Student: What surface does this antibody Fv cover on its target, a bacterial N-acetyltransferase domain-containing protein?

The target sequence: MTAVIECRAAQPADGPAYRRYVAECGAAGLPLYQVAQFDPDQWLQDLLAHAAGERLPPDYPPTTTYFALEGEEILATLRLRHGDNPATRQWLGHIGYETRPSRRGEGVARTLLGWLQRHVLSEPVLISCDEANPASLKVIAAAGGQWLDRRYHAGDRCWVNFYQIQPHPARQQGAADSQP

The starting design: VH: DVQLQESGPSLVKPSQTLSLTCSVTGDSIEWHSWSWIRKFPGNRLEYMGYVDNLGKTNYNPSLKSRISITRDTSKNQYYLDLNSVTTEDTATYYCANMQRFYWGQGTLVTVSA VL: DIVLTQSPATLSVTPGNSVSLSCRASQSVRVYLHWYQQKSHESPRLLIKYLPLRGSGIPSRFRGRGRGTRFRLSINSVETEDFGMYFCQQSESNNYTFGGGTKLEIK

Computed backbone of the complex, before any changes:
Amino acid sequence: MTAVIECRAAQPADGPAYRRYVAECGAAGLPLYQVAQFDPDQWLQDLLAHAAGERLPPDYPPTTTYFALEGEEILATLRLRHGDNPATRQWLGHIGYETRPSRRGEGVARTLLGWLQRHVLSEPVLISCDEANPASLKVIAAAGGQWLDRRYHAGDRCWVNFYQIQPHPARQQGAADSQP
Amino acid sequence: DVQLQESGPSLVKPSQTLSLTCSVTGDSIEWHSWSWIRKFPGNRLEYMGYVDNLGKTNYNPSLKSRISITRDTSKNQYYLDLNSVTTEDTATYYCANMQRFYWGQGTLVTVSA
Amino acid sequence: DIVLTQSPATLSVTPGNSVSLSCRASQSVRVYLHWYQQKSHESPRLLIKYLPLRGSGIPSRFRGRGRGTRFRLSINSVETEDFGMYFCQQSESNNYTFGGGTKLEIK
Repeated sequence: MTAVIECRAAQPADGPAYRRYVAECGAAGLPLYQVAQFDPDQWLQDLLAHAAGERLPPDYPPTTTYFALEGEEILATLRLRHGDNPATRQWLGHIGYETRPSRRGEGVARTLLGWLQRHVLSEPVLISCDEANPASLKVIAAAGGQWLDRRYHAGDRCWVNFYQIQPHPARQQGAADSQP
Repeated sequence: DVQLQESGPSLVKPSQTLSLTCSVTGDSIEWHSWSWIRKFPGNRLEYMGYVDNLGKTNYNPSLKSRISITRDTSKNQYYLDLNSVTTEDTATYYCANMQRFYWGQGTLVTVSA
Repeated sequence: DIVLTQSPATLSVTPGNSVSLSCRASQSVRVYLHWYQQKSHESPRLLIKYLPLRGSGIPSRFRGRGRGTRFRLSINSVETEDFGMYFCQQSESNNYTFGGGTKLEIK
């Protein structure tokens, strides 16, 4: 029987799956995971704390991490940043995501973002992407992302493209009218 | 290119307030945290504090009773005030962004009667 | 406070030789350890960030290594421009702390 992709928030029990995911991402050179691979258990505890607004790096808002899972394997991560913050407006956006290198091209990131739109988002949010990232552009397009503008990130000396992502249409109607 | 430049008096008398300005060019200070660090004679570095992108502060506990860090986003500047200085506050003062590793050139402040 | 202890305080070396500088933390700082070089009358220069990543434009002869509370900066084949002070710094806590420094000088 083929395992179903499950999408949900990260949990303390995800330690073993997270170790394997971080090891693969780090070995492939993904920047975030170059750091996380040296202590993935503590990194998982930190990202869980970030959802509660604790142990945040300076200038970062509270952030909830979501996983797309197949069985006991994490296929992708998505970070949803909450609230109003100058960094989200200028360069971070509300959403960041990565796909497990061995599972790229299978629509996992698209599935996770679509799940977020149907089950989590209650208002429009920003997604940002580096100018030269065609895989991310495909995911954003599939989510119905609407181009807003591009903004300069002086620290990284690059332009960052900004898109707006809506809650799913059924959820937008449900959010505005949570009752019949 | 982001540049940081410290300015202020090079000489301050004991018991007075040491006040410094950091002018930032090439980026808006609204988006990041901005720190003050000092280097004493004898090459000891001490983190003093930062102001974050919401205007909230974090101070070294050893300085908490005497330090104030503020910002003015319209001037793209942030400031250090250190109250009740003594000769032990003589140091080179740096403004810095500790997340992006940008440093100003530093300014020597001598506390002397 | 997380205390960083650097050793030795001074290290004399002939150019062309390799050296290793130590930094010990009073508690684990995980990967949030950074190394700076500072020459006379200059600002600190980032060498290594988030152990073991080199800063932009830093030569490969500089390498950061470490585990738990023990960290080292290696400089292979020291060049004359490498003489000066070296500091470790932690950002595990938002109350950043620096080591006391190691002076690298010509033998």

Tutor: The site spans helices, loops and a little strand, mixing hydrophobic and charged side chains. All structures and binding effects here are model predictions, not experimental findings. Numbering runs sequentially along each chain, not by an antibody scheme.

Student: Do light-chain Y32F and L51M improve predicted affinity over the start?

Tutor: Yes, and both are kept. The start has no reliable pose; now F32 in CDR-L1 rests against target W43, and M51 in CDR-L2 grazes target F38. Nonpolar side chains plausibly suit these aromatics, though neither substitution is tested alone.

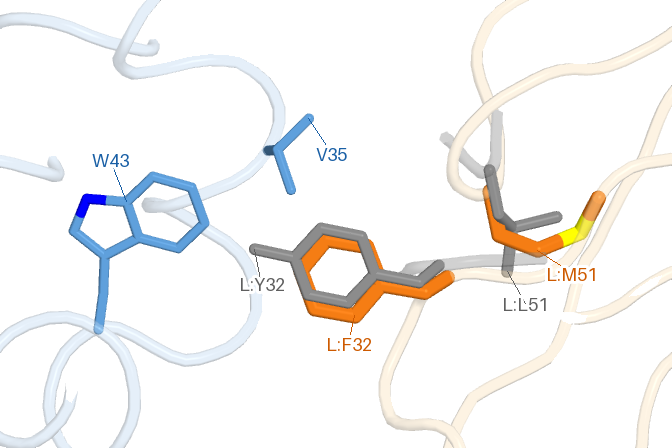
Light-chain Y32F and L51M near target V35 and W43, with old side chains gray, new ones orange and target residues blue. Each close-up shows one of several predicted models, with close polar atoms joined by dashes; only those that persist from model to model count as bonds in the text.

Student: With heavy-chain M98L and Q99R, is less affinity predicted than for the best design so far?

Tutor: Yes, less, and the pose becomes uncertain. In CDR-H3, M98 has no steady contact, but Q99 lies against target P58, where a longer, charged arginine may fit poorly.

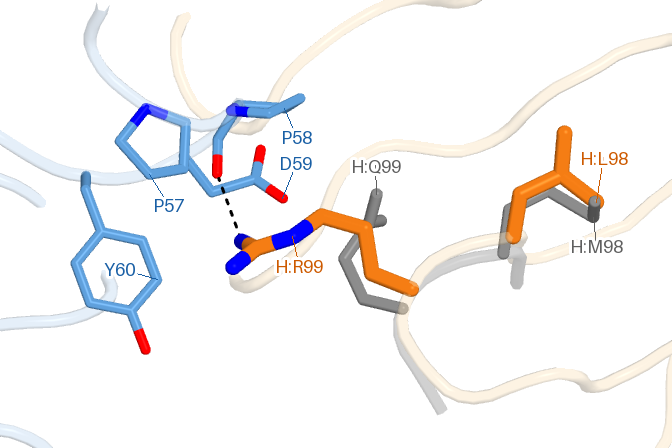
Heavy-chain M98L and Q99R near target P58 and D59.

Student: Is modelled binding enhanced by heavy-chain N53T with light-chain V31T and Y96E?

Tutor: No, greatly diminished, with no dependable pose. Heavy-chain N53 in CDR-H2 hydrogen-bonds to target D59 and N85, a network threonine may not reproduce. The light-chain substitutions add polarity beside target V35, F38 and P58.

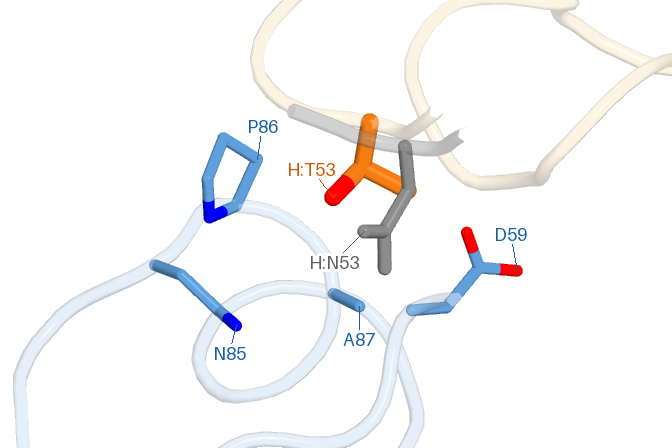
Heavy-chain N53T near target D59, N85 and P86.

Student: Would light-chain F32R with Y96V be expected to outcompete the best design so far?

Tutor: No, it would plausibly lose by a wide margin, and its placement is unclear. Arginine replaces the ring lying against target W43, probably a greater loss than Y96's faint touch on target P58.

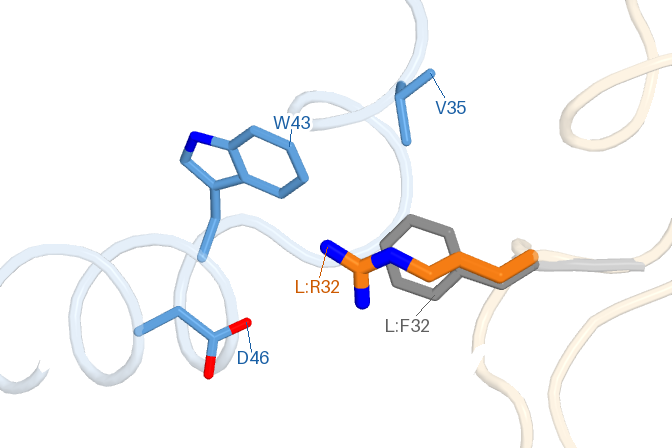
Light-chain F32R overlaid on the earlier pose, near target W43.

Student: Do heavy-chain W31I and Q99D give better predicted affinity?

Tutor: No, much poorer, without a settled pose. W31 in CDR-H1 spreads across target P86, Q90 and W91, more than isoleucine is likely to cover. Aspartate also puts charge beside target P58.

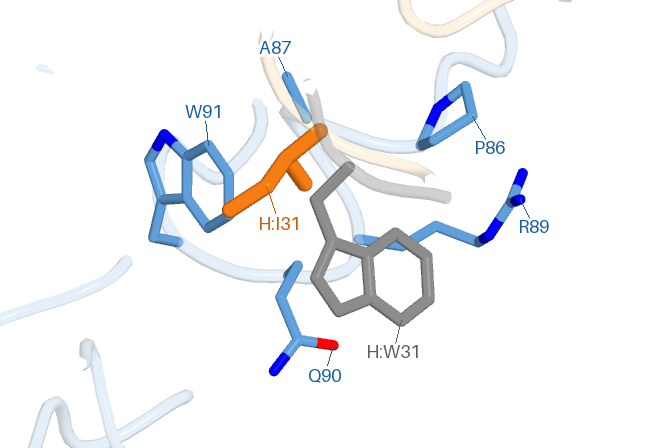
Heavy-chain W31I overlaid on the earlier pose, near target P86, Q90 and W91.

Student: Does the heavy-chain S33N and N53V variant retain less computed affinity?

Tutor: Yes, far less, and no clear pose emerges. Both original residues hydrogen-bond to target D59. Asparagine may crowd position 33, and valine's side chain cannot hydrogen-bond.

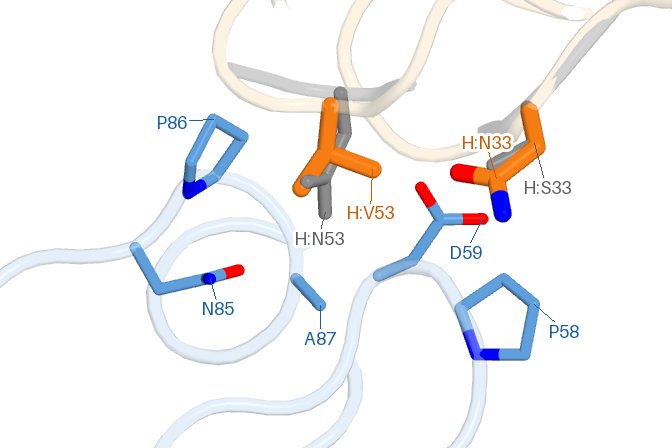
Heavy-chain S33N and N53V overlaid on the earlier pose, near target D59 and N85.

Student: Do heavy-chain D27S and light-chain R30N and Y50D enhance predicted binding?

Tutor: No, it falls sharply, leaving the pose unresolved. Light-chain R30 forms a salt bridge with target D46, which neutral asparagine cannot. Y50 covers target V35, an unlikely partner for aspartate, and heavy-chain D27 contacts target A154. Any of these could matter.

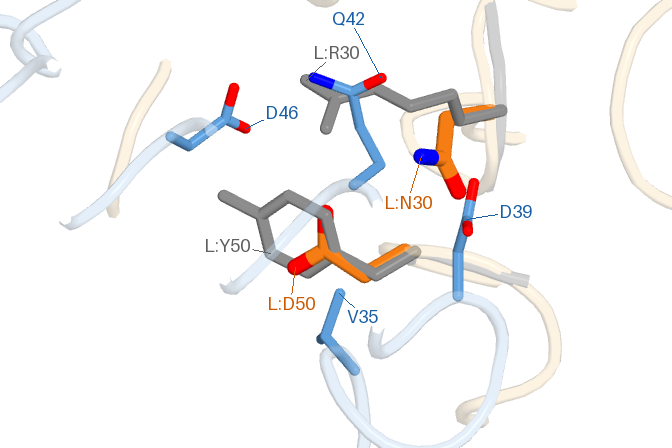
Light-chain R30N and Y50D overlaid on the earlier pose, near target V35 and D46.

Student: Would heavy-chain M98L with light-chain P52I and S93T be expected to outcompete the best design so far?

Tutor: Yes, by a wide margin, so all three carry forward. Only light-chain I52 has a steady contact, meeting target F38 as the proline does. Light-chain V31 and M51 settle against target V35 and F38, and heavy-chain R100 against target W91, while heavy-chain contacts with target A154 and P86 drop away. Removing proline may let CDR-L2 seat better, but the credit cannot be divided.

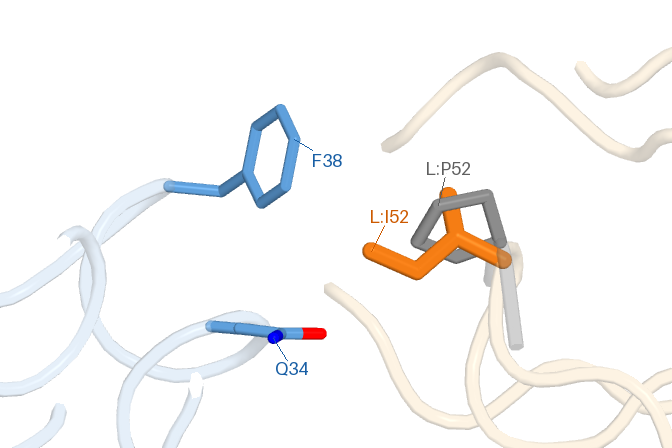
Light-chain P52I near target Q34 and F38.

Student: Do heavy-chain S33G and L54T give better predicted affinity?

Tutor: No, about equal, and neither is kept. Glycine preserves the backbone hydrogen bond to target D59, suggesting serine's side-chain bond is dispensable. T54 only brushes target P86, which leucine contacts more fully.

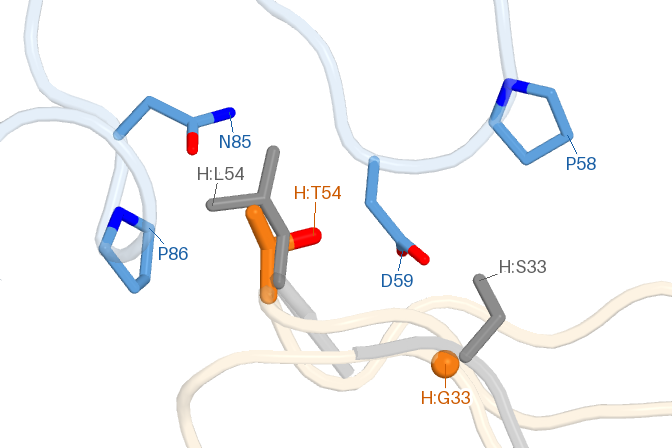
Heavy-chain S33G and L54T near target D59 and P86.

Student: With heavy-chain E30L and light-chain V31N and I52V, is less affinity retained in the model?

Tutor: Yes, much less, with no trustworthy pose. The originals contact target P86, V35 and F38, respectively. A polar residue at light-chain 31 and a shorter one at 52 may weaken the hydrophobic fit.

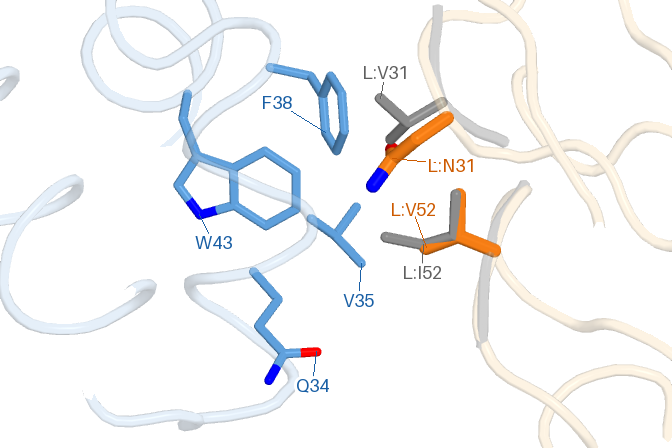
Light-chain V31N and I52V overlaid on the earlier pose, near target V35 and F38.

Student: Is predicted binding enhanced by heavy-chain R100K and Y102R with light-chain Y96I?

Tutor: No, diminished. R100 lies against target W91 and forms a salt bridge with target D156; lysine merely grazes target H153 and D156, so charge alone seems insufficient. Position 102 still skims target G155, and light-chain 96 loses its faint contact.

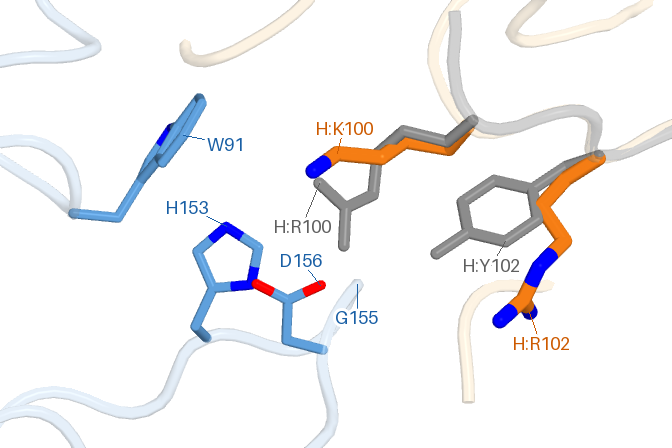
Heavy-chain R100K and Y102R near target W91, G155 and D156.

Student: Would heavy-chain N53G with light-chain Y50W and N94D be expected to outcompete the best design so far?

Tutor: No, it would plausibly lose heavily, and its pose is uncertain. Glycine removes the amide beside target D59 and N85, tryptophan adds bulk at target V35, and aspartate brings charge near target P58.

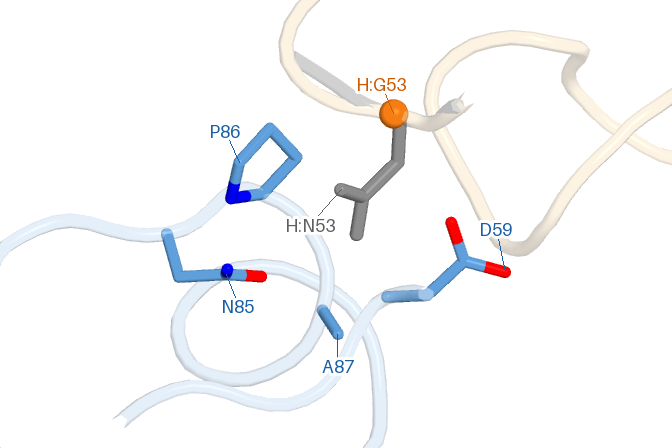
Heavy-chain N53G overlaid on the earlier pose, near target D59 and N85.

Student: Do heavy-chain H32S and N53L give better computed affinity?

Tutor: No, poorer. Position 32 trades contact with target W91 for a hydrogen bond to target D59. L53 rests against target D59 and P86 but lacks asparagine's hydrogen bonds. The new contacts apparently fail to compensate.

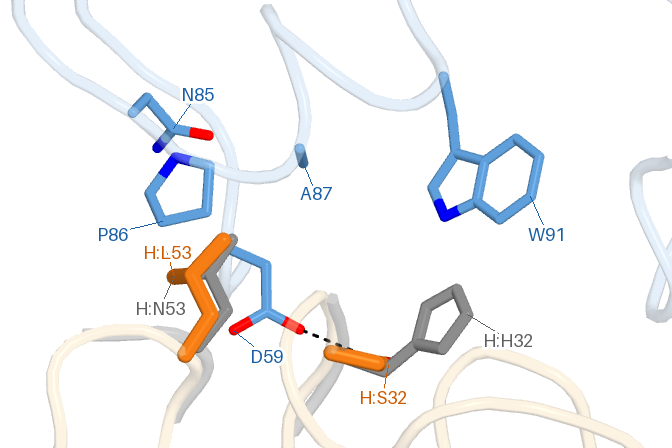
Heavy-chain H32S and N53L near target D59, P86 and W91.

Student: Does the heavy-chain E30D and S33D variant retain less predicted affinity?

Tutor: Yes, far less, with no reliable pose. Replacing S33 puts a carboxylate beside target D59, probably causing repulsion, while shortening E30 may cost its contact with target P86.

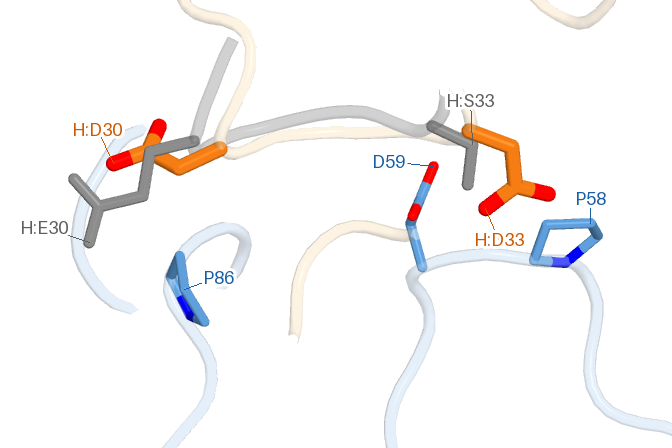
Heavy-chain E30D and S33D overlaid on the earlier pose, near target D59 and P86.

Student: Is modelled binding enhanced by heavy-chain N53F and L54D with light-chain Y50F?

Tutor: No, greatly diminished, and the placement is doubtful. Heavy-chain 53 again loses its amide, and charge replaces leucine beside target P86. Light-chain 50, next to target V35, loses only a hydroxyl, whose effect cannot be separated.

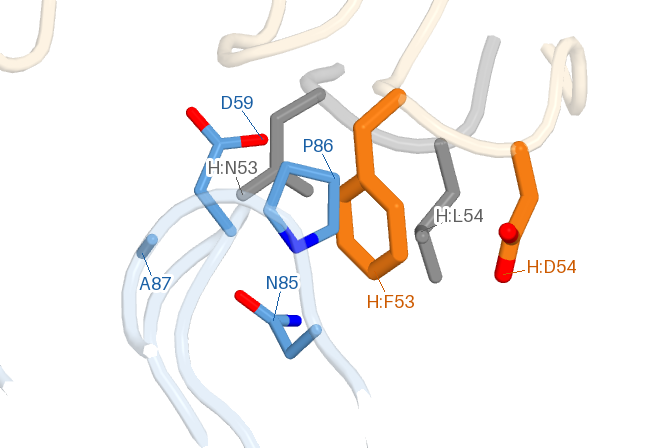
Heavy-chain N53F and L54D near target D59, N85 and P86.

Student: Would heavy-chain D52S with light-chain N94R be expected to outcompete the best design so far?

Tutor: Yes, plausibly it would, and both are kept. In CDR-L3, N94 just brushes target P58; arginine lies against it and hydrogen-bonds to the backbone of target L56. Heavy-chain S52 has no steady contact, but removing an acid beside target D59 may ease repulsion. The gain comes despite heavy-chain N53 losing its bond to target N85.

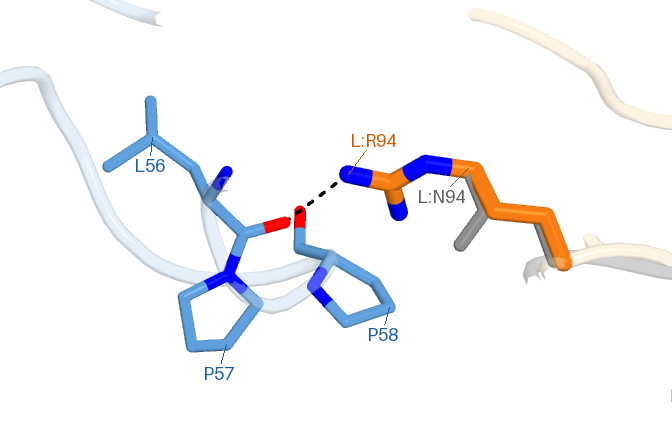
Light-chain N94R near target L56 and P58.

Student: Do light-chain Y50W and L53I give better predicted affinity?

Tutor: No, much poorer. Both positions still meet target V35, but isoleucine loses leucine's contacts with target P31 and Q34. Heavy-chain W31 and R100 also lose contact with target H153 and W91, respectively, despite heavy-chain gains at target N85 and P86. The altered shapes may shift the whole Fv.

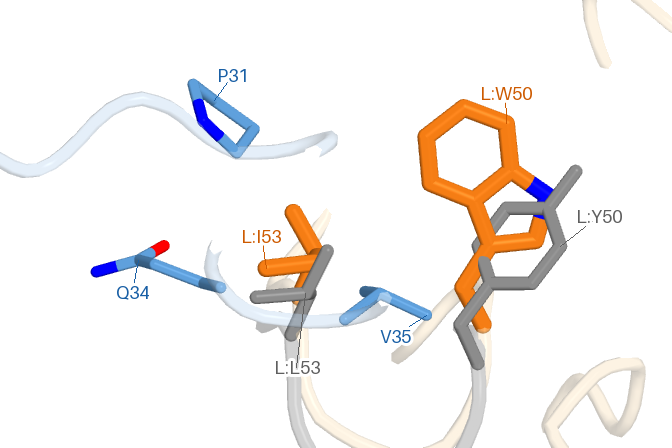
Light-chain Y50W and L53I near target P31, Q34 and V35.

Student: Which design is best overall?

Tutor: The one carrying heavy-chain D52S and M98L with light-chain Y32F, L51M, P52I, S93T and N94R. It has a confident modelled interface and far better predicted binding than the start.

Its sequence: VH: DVQLQESGPSLVKPSQTLSLTCSVTGDSIEWHSWSWIRKFPGNRLEYMGYVSNLGKTNYNPSLKSRISITRDTSKNQYYLDLNSVTTEDTATYYCANLQRFYWGQGTLVTVSA VL: DIVLTQSPATLSVTPGNSVSLSCRASQSVRVFLHWYQQKSHESPRLLIKYMILRGSGIPSRFRGRGRGTRFRLSINSVETEDFGMYFCQQSETRNYTFGGGTKLEIK

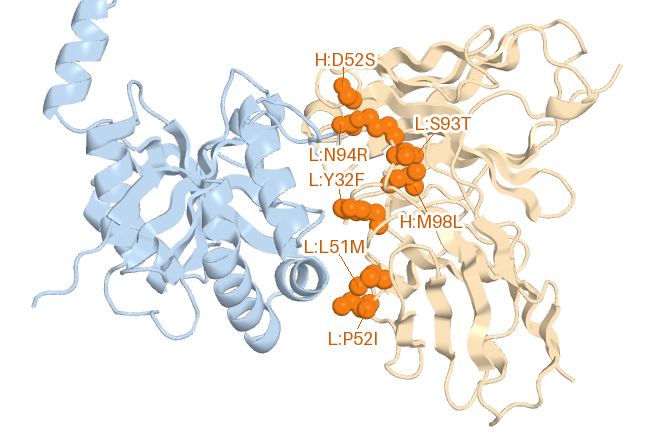
The final complex, with the target pale blue, the binder pale orange and side chains changed from the start as orange spheres.

Student: What does this target want from a binder?

Tutor: The predictions favor hydrophobic cover over target P31, V35 and F38, supplied by light-chain V31, Y50, M51, I52 and L53. Around target W91, they favor the rings of heavy-chain W31 and H32, plus R100, which also pairs with target D156. Light-chain arginines suit position 30, opposite target D46, and position 94, reaching the backbone of target L56. At target D59, they favor a small heavy-chain residue at 33 and asparagine at 53.

They disfavor acids beside target D59, polar replacements on the hydrophobic patch, and charge at heavy-chain 99. Even conservative swaps at heavy-chain 100 and light-chain 50, 52 and 53 appear in weaker predicted binders. Since every round combines substitutions, each single-position preference remains an inference.